Engineer: The antibody Fv covers a surface of loops and a few strand residues on a cupin type-2 domain-containing protein.

The target sequence is: MEKVNADELEYRNTVSGPKYLFRGPRIDWGLIRFLPGETLGAHKHNQVEETFYFTSGTGLFVADGLEYDIAPGDAFRLEPGEVHDVVNNGDEPLDAVFIKHVYRPDDKVSVEP

The starting Fv is: VH: EVQLVESGGGLVQPGGSLRLSCAASGFTSRYTWYHWVRQAPGKGLEWVASIMPVIDKKYYADSVKGRFTISADTSKNTAYLQMNSLRAEDTAVYYCARSSPGSAFPFSMAYWGQGTLVTVSS VL: DIQMTQSPSSLSASVGDRVTITCRASQSSDGSVAWYQQKPGKAPKLLIYSDDDLQSGVPSRFSGSRSGTDFTLTISSLQPEDFATYYCQQQNYYNPGWLTFGQGTKVEIK

Modelled complex:
């Protein structure tokens, strides 16, 4: 059994970006924060299913060129190969849980439109 | 490869106006920031303005608020800086910059153009 | 406003030396810092982002760190091509002067 506390971990960029709670061997997941004006960057996973569950804030979820408003409680599931991005176009932090099914650190592909 | 090319610099009298352009190529993300950063001769770097074109989110340095307007045309992959009421202290090389694709955190300026010189002199 | 003050403003060092440049924020914030290298007549080049993350293609002799409001760029073994001016940059949404640069540090190779 392994225990972590999210408040004792740091976001990748100190105050924003991903904060992994557990990495592998089967599932890769954690918290992610976007400050106003930050984006995830358009990308896809070749073999990984990814889910986002938004807990606070507002923003835009972009999938295959379509924009969807984000509100707390919204969840998005991406099949492998689906291009997506997250944009904080608001004035407050945007927070989510992210879950990647199957740990594959080389599976992410940046996509330029 | 990603390239940024600035244009529109030149000599202008105090109180005049110029419009700078930043043409991007190799660019694939609609959801990235453009930045204008200037450098006076022999001086350091100064951030001027930033825009996220698709959502028209804009920020300005206090030194240029009310005089400069940042804008973009996403169909041309081009950002603009309209500079009005120019002053001698606006004399600088103006750089266009942008964040790296696929790693949008933080707002680090991974790509830079060559710069365009603006000279404000009577 | 958050001001970023770099020290030293200039230094001279020999190839192989360990070089340290410090950038201090005028007040505490939750923001991060990026570091840039600029050679004469050229555009700046990103070295370090998010305090200590190395940009792709940048040699591993460059590193960054943070302690409170003090941010440090270190070159572990100075090379001839490292002659340049170095700038820190504040990246904090909550403060006036968002994306504020330090005044620069000129590194000369003897």
């Amino acid at each position: 059994m392994e225990k972590v506390n999210a408040d004792e971990l740091e976001y990748r960029n100190t105050v924003s970006g991903p904060k992994y709670l557990f990495r592998g061997p089967r599932i890769d997941w954690g918290l992610i924060r976007f400050l106003p004006g930050e984006t995830l960057g358009a990308h896809k996973h070749n073999q990984v299913e990814e889910t986002f569950y938004f807990t606070s804030g507002t923003g835009l979820f972009v999938a295959d060129g379509l924009e969807y408003d984000i509100a707390p409680g919204d969840a998005f599931r991406l099949e492998p190969g689906e291009v997506h991005d997250v944009v904080n176009n608001g004035d407050e932090p945007l927070d989510a849980v992210f879950i990647k099914h199957v740990y594959r650190p080389d599976d992410k592909v940046s996509v330029e439109p | 490869e990603v390239q940024l090319v600035e244009s529109g610099g030149g000599l202008v009298q105090p109180g005049g106006s110029l419009r700078l352009s930043c043409a991007a190529s190799g660019f694939t993300s609609r959801y990235t920031w453009y930045h204008w950063v200037r450098q006076a001769p022999g001086k350091g770097l100064e951030w001027v303005a930033s825009i996220m074109p698709v959502i028209d989110k804009k920020y300005y340095a206090d030194s240029v608020k009310g005089r400069f307007t940042i804008s973009a045309d996403t169909s041309k992959n081009t950002a603009y800086l309209q500079m009005n009421s120019l002053r001698a202290e606006d004399t600088a090389v103006y750089y266009c910059a942008r964040s790296s694709p696929g790693s949008a955190f933080p707002f680090s300026m991974a790509y830079w153009g060559q710069g365009t010189l603006v000279t404000v002199s009577s | 406003d958050i001001q970023m003050t770099q020290s030293p403003s200039s230094l001279s060092a020999s190839v192989g030396d360990r070089v340290t440049i410090t950038c201090r924020a005028s007040q505490s914030s939750d923001g991060s810092v990026a570091w840039y290298q600029q050679k004469p007549g050229k555009a700046p080049k990103l070295l370090i982002y998010s305090d200590d993350d190395l940009q792709s293609g940048v040699p591993s002799r460059f590193s960054g760190s943070r302690s409170g409001t003090d941010f440090t760029l270190t070159i572990s073994s100075l090379q001839p091509e490292d002659f340049a001016t170095y700038y820190c940059q504040q990246q904090n949404y909550y403060n006036p002067g968002w994306l504020t640069f330090g005044q620069g540090t000129k590194v000369e190779i003897k």

What holds them together?

Analyst: Mostly the heavy chain. With each chain numbered sequentially, heavy-chain Arg30 and Lys57 form salt bridges with target Glu67 and Asp91, respectively. Heavy-chain Tyr31 lies against target Val62 and Val87, while CDR-H3 covers the area around target Glu38. All the structures and binding effects here are computed predictions, not measurements.

Engineer: The first candidate changes heavy-chain Ser29 to Trp in CDR-H1 and Lys57 to Thr in CDR-H2. How does it fare?

Analyst: It ranks worse than the start. Ser29 originally rests against target Pro113, and Lys57 pairs with target Asp91. Threonine cannot make that salt bridge, and tryptophan adds considerable bulk, but the candidate has no reliable pose to show whether either matters.

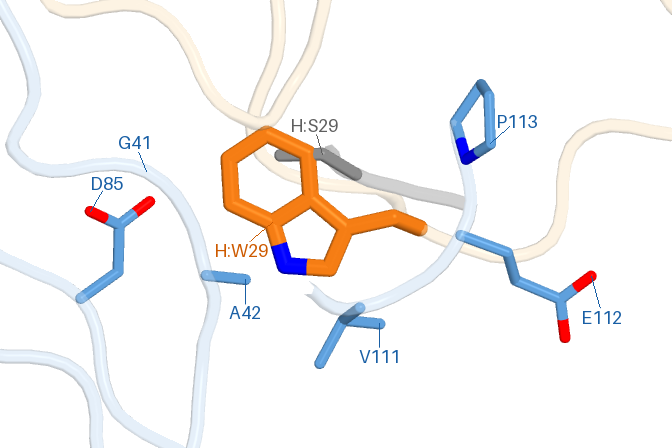
Heavy-chain Ser29 to Trp near target Glu112 and Pro113, with the old side chain gray, the new one orange and target residues blue. These views use one predicted model apiece and draw its polar contacts as dashes; the discussion ignores those that don't recur across predictions.

Engineer: What about heavy-chain Thr28 to Ile with Tyr59 to Gly?

Analyst: Predicted binding is weaker, so the start stays. There, Thr28 sits against target Pro113 and Tyr59 only grazes target Pro36. The replacements remove a hydroxyl and an entire aromatic side chain, but the resulting contacts are too uncertain to describe.

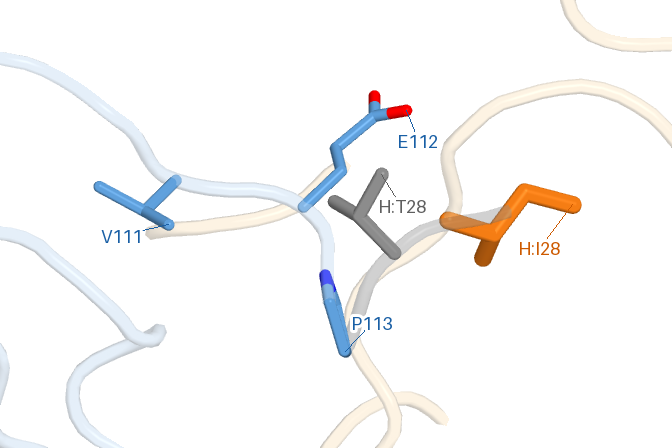
Heavy-chain Thr28 to Ile, overlaid on the earlier pose, with target Val111, Glu112 and Pro113.

Engineer: And heavy-chain Ile55 to Met alone?

Analyst: That ranks worse than the start. Ile55, in CDR-H2, presses against target Asn89. A longer, more flexible methionine may fit that spot less well, though this complex cannot be modelled with confidence.

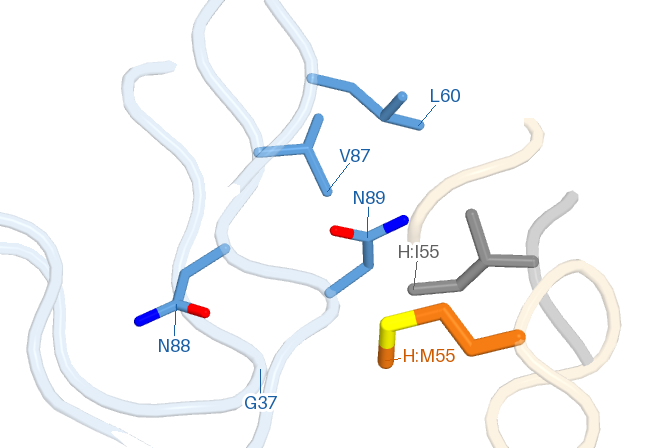
Heavy-chain Ile55 to Met with target Leu60, Val87 and Asn89.

Engineer: How does heavy-chain Thr28 to Asn do with Ile55 to Thr?

Analyst: The pair is predicted to bind more weakly than the start. More polar side chains replace those that meet target Pro113 and Asn89. No dependable pose emerges, and the two effects cannot be separated.

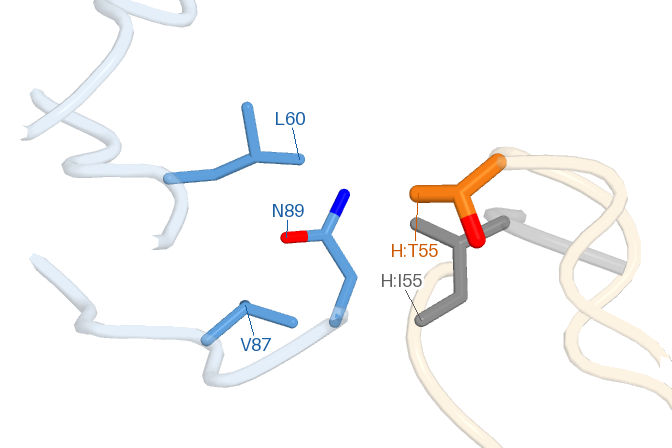
Heavy-chain Ile55 to Thr with target Leu60, Val87 and Asn89.

Engineer: What of heavy-chain Ile55 to Val with Ala104 to Gly?

Analyst: This ranks better and becomes the best design so far. Valine keeps the contact with target Asn89 using one carbon fewer. In CDR-H3, Ala104 brushes target Thr39, Leu40 and Gly41, while glycine brushes only the first two. Such small contact changes do not explain the gain.

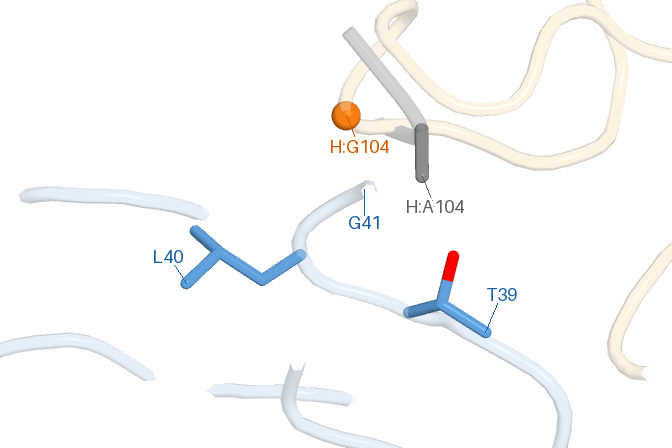
Heavy-chain Ala104 to Gly with target Thr39, Leu40 and Gly41.

Engineer: On that background, what do heavy-chain Ser29 to Phe and Met52 to Phe do?

Analyst: Predicted binding tightens, and both carry forward. In CDR-H2, Met52 scarcely reaches target Gly37, Thr39 and Val87, whereas Phe52 settles against Gly37 and Val87. A flat ring plausibly suits the backbone that glycine leaves exposed. Position 29 loses a backbone hydrogen bond to target Pro113 and keeps no steady contact. The pose also shifts: heavy-chain Arg98 and Gly102 now hydrogen-bond to the backbones of target Pro113 and Thr39, respectively, and heavy-chain Pro101 meets target Gly41. Neither replacement can take sole credit.

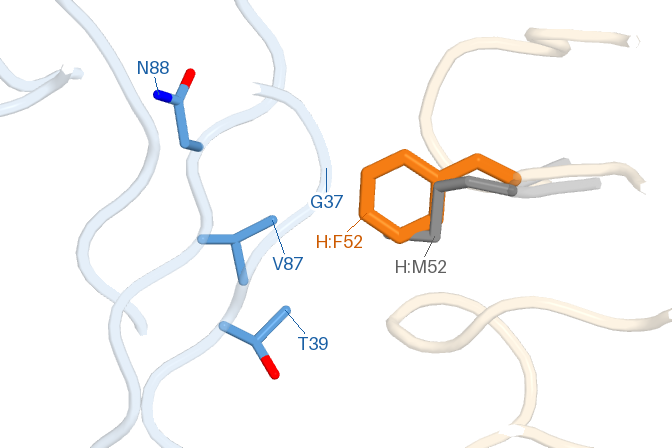
Heavy-chain Met52 to Phe with target Gly37, Thr39 and Val87.

Engineer: What happens with heavy-chain Thr28 to Asn and Gly102 to Asn?

Analyst: The candidate ranks far worse than the best design so far. In that design, Thr28 hydrogen-bonds to target Glu112 through both backbone and side chain, and Gly102 pairs backbone to backbone with target Thr39. A side chain at 102 might obstruct that close approach, but there is no trustworthy new pose to confirm it.

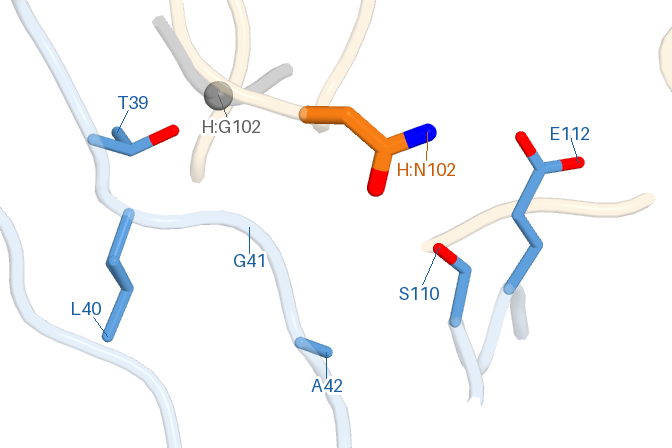
Heavy-chain Gly102 to Asn with target Thr39, Leu40 and Gly41.

Engineer: And heavy-chain Lys57 to Arg with light-chain Val33 to Leu?

Analyst: It is predicted to bind more tightly, so both replacements stay. Arginine retains the salt bridge to target Asp91 and adds a hydrogen bond to the backbone of target Gly90, as its broad guanidinium group can serve several acceptors. Light-chain position 33, in CDR-L1, has no stable target contact before or after, although an indirect contribution remains possible.

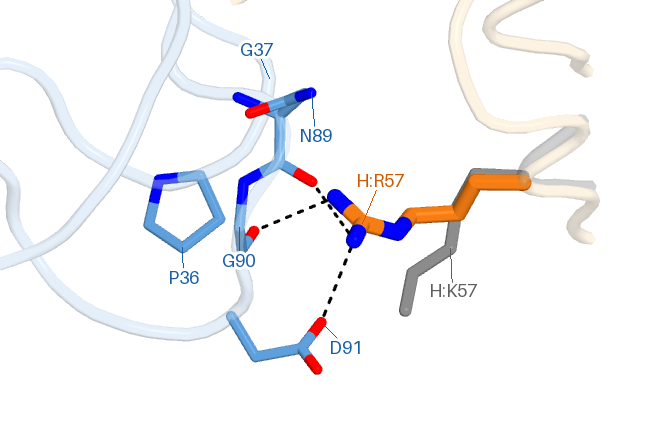
Heavy-chain Lys57 to Arg with target Gly90 and Asp91.

Engineer: How about heavy-chain Phe27 to Glu with light-chain Ser50 to Gln?

Analyst: It ranks worse and is dropped. In CDR-L2, glutamine turns a faint contact with target Asn13 into a hydrogen bond. Heavy-chain position 27 goes from skimming target Glu112 to skimming Pro113, while heavy-chain Thr28 and Arg98 lose their hydrogen bonds to those residues. Added negative charge may be unwelcome near this acidic end of the target.

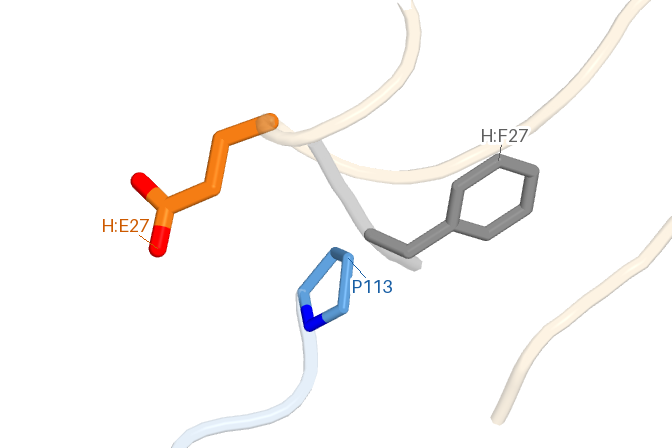
Heavy-chain Phe27 to Glu near target Pro113, with the old binder overlaid on the new pose.

Engineer: What follows from heavy-chain Gly26 to Ala and Arg57 to Leu?

Analyst: Predicted binding is far weaker. Leucine leans on target Pro36 but gives up arginine's bonds to Gly90 and Asp91. Position 26 loses its slight touch on target Pro113, the pose moves, and heavy-chain Val2 and Thr28 lose their holds on Pro113 and Glu112. Losses at either site could contribute.

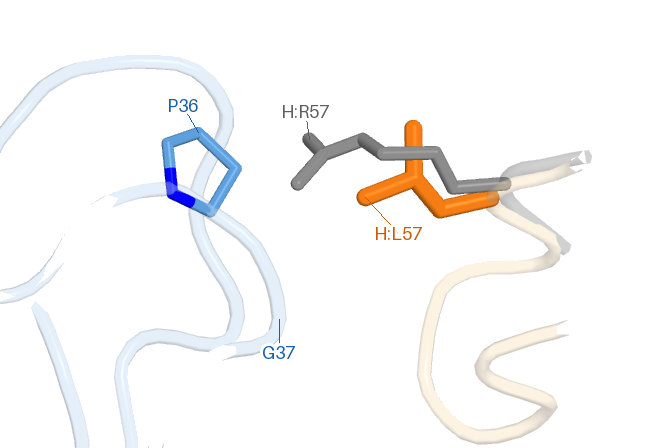
Heavy-chain Arg57 to Leu near target Pro36 and Gly37, with the old binder overlaid on the new pose.

Engineer: Where does heavy-chain Val55 to Thr with Gly102 to Glu land?

Analyst: It ranks far worse than the best design so far, where Val55 contacts target Asn89 and Gly102 lies lightly along target Thr39 through Gly41. The new arrangement is uncertain. Threonine is about valine's size, while glutamate adds bulk and charge, so crowding at 102 is a plausible but unproven cause.

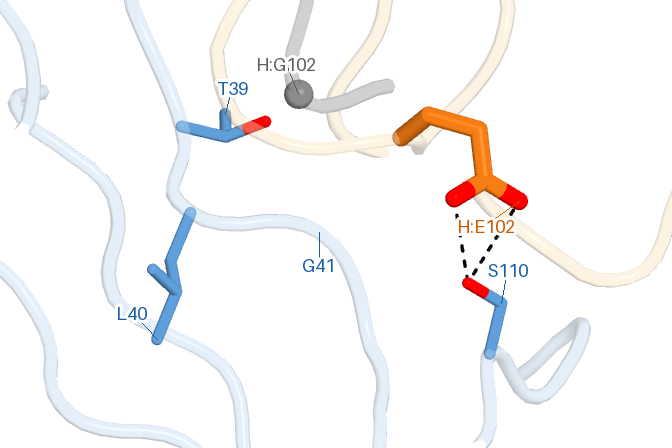
Heavy-chain Gly102 to Glu with target Thr39, Leu40 and Gly41.

Engineer: What does heavy-chain Arg57 to Phe do by itself?

Analyst: It weakens predicted binding, so arginine stays. The salt bridge to target Asp91 and the hydrogen bond to Gly90 vanish, and the ring makes only glancing contact with target Pro36, Gly37, Asn89 and Gly90. This suggests that the site rewards charge and hydrogen bonding over size.

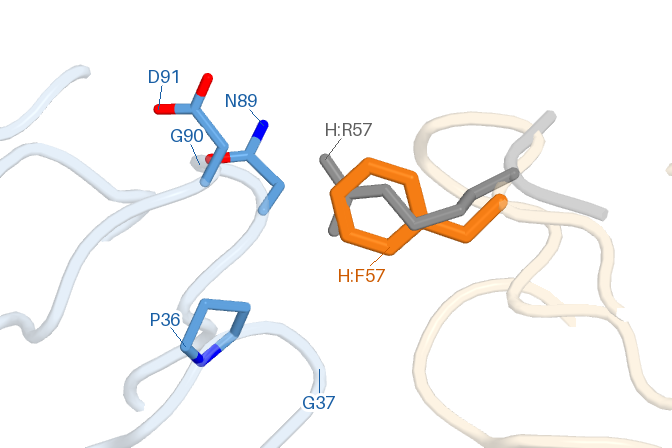
Heavy-chain Arg57 to Phe with target Pro36, Gly90 and Asp91.

Engineer: And heavy-chain Arg98 to Asn, in CDR-H3?

Analyst: That candidate ranks far worse. Arginine reaches the backbone of target Pro113, while the shorter asparagine finds no lasting contact. The pose shifts, with heavy-chain Val2 leaving Pro113 and heavy-chain Thr28 losing its bonds to target Glu112. A contact gained between heavy-chain Phe105 and target Asn13 does not compensate. Arg98 appears to help secure the target's C-terminal end for the other residues.

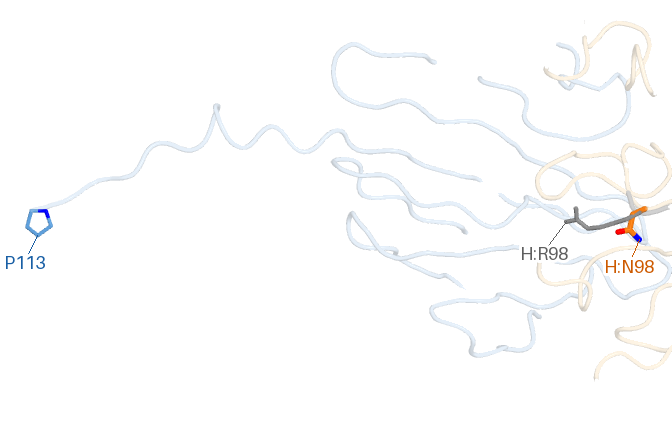
Heavy-chain Arg98 to Asn with target Pro113.

Engineer: How does heavy-chain Val55 to Asn fare?

Analyst: It ranks better and is kept. Asparagine still nestles against target Asn89 and adds a hydrogen bond to its backbone. Elsewhere, heavy-chain Phe27 gains contact with target Pro113, and heavy-chain Ser103 with target Glu38. The amide's geometry may matter more than polarity alone, since both threonine candidates rank worse, although each carries a second replacement.

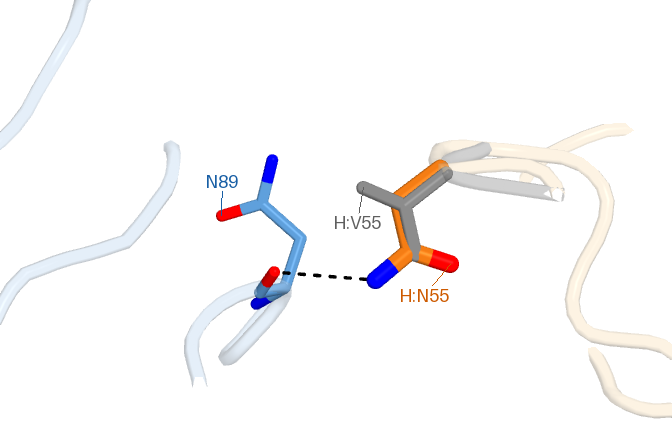
Heavy-chain Val55 to Asn with target Asn89.

Engineer: What about heavy-chain Tyr31 to Met with light-chain Ser50 to Arg?

Analyst: This pair is expected to bind more weakly than the best design so far. Tyrosine spans target Val62, Glu67 and Val87 and hydrogen-bonds to Glu67, whereas methionine keeps only Val87. Light-chain Arg50 lies against target Asn13 and hydrogen-bonds to it, where serine hardly reaches, but that apparently cannot offset losing the ring and hydroxyl.

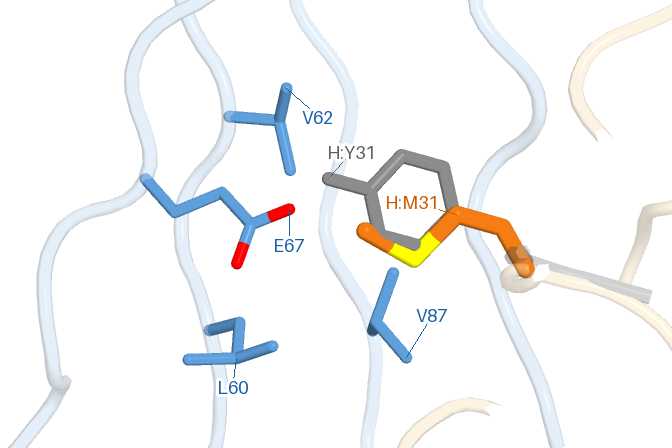
Heavy-chain Tyr31 to Met with target Val62, Glu67 and Val87.

Engineer: And heavy-chain Phe52 to Ser with Tyr111 to His?

Analyst: It ranks far worse. Serine loses the ring's snug fit on target Gly37 and Val87, merely grazing Gly37, and histidine only brushes target Pro113, where tyrosine sits firmly. Hydrogen bonds also disappear between heavy-chain Asn55 and target Asn89, and between heavy-chain Gly102 and target Thr39. Heavy-chain Val54 picks up target Val87, and heavy-chain Arg57 and light-chain Tyr93 engage target Pro36, seemingly too little to make up the difference.

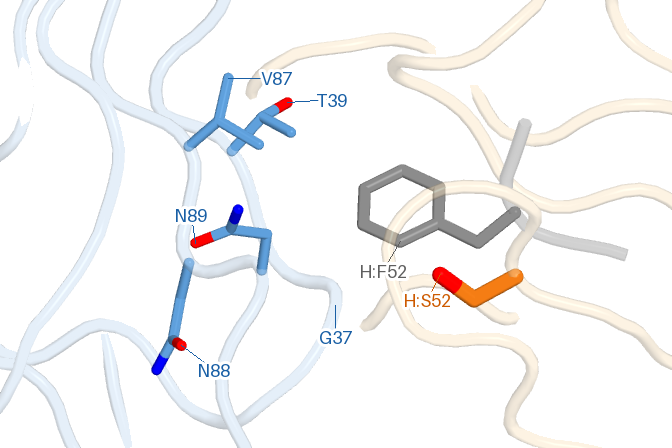
Heavy-chain Phe52 to Ser with target Gly37, Val87 and Asn89.

Engineer: Which design is best overall?

Analyst: The one carrying heavy-chain Ser29 to Phe, Met52 to Phe, Ile55 to Asn by way of Val, Lys57 to Arg and Ala104 to Gly, plus light-chain Val33 to Leu. It ranks far better than the start, and its interface is predicted with confidence.

Its sequence is: VH: EVQLVESGGGLVQPGGSLRLSCAASGFTFRYTWYHWVRQAPGKGLEWVASIFPVNDRKYYADSVKGRFTISADTSKNTAYLQMNSLRAEDTAVYYCARSSPGSGFPFSMAYWGQGTLVTVSS VL: DIQMTQSPSSLSASVGDRVTITCRASQSSDGSLAWYQQKPGKAPKLLIYSDDDLQSGVPSRFSGSRSGTDFTLTISSLQPEDFATYYCQQQNYYNPGWLTFGQGTKVEIK

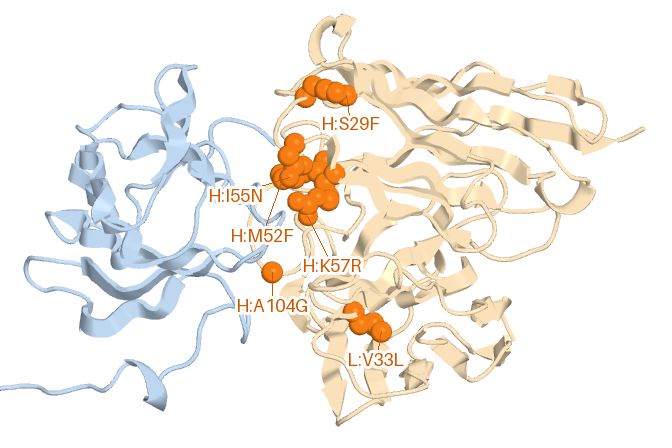
The whole final complex, with the target pale blue, the binder pale orange and side chains that differ from the start as orange spheres.

Engineer: So what does this target want from a binder?

Analyst: The predictions favor an interface led by the heavy chain. Single replacements give the clearest support to heavy-chain Arg98, a long donor reaching the backbone of target Pro113; heavy-chain Arg57, a positive charge facing target Asp91; and heavy-chain Asn55, a compact amide bonding to target Asn89.

Paired replacements point less firmly to aromatic rings at heavy-chain 31 and 52, covering target Val62, Val87 and Gly37, and at heavy-chain 111, against target Pro113. They also favor keeping heavy-chain Thr28 for hydrogen bonds to target Glu112, and heavy-chain Gly102 for a close backbone approach to target Thr39.

The predictions disfavor uncharged residues at heavy-chain 57, methionine at 55, a short side chain at 98 and, tentatively, bulk at 102 or negative charge at 27. They favor preserving these heavy-chain contacts over trading them for a light-chain hydrogen bond to target Asn13.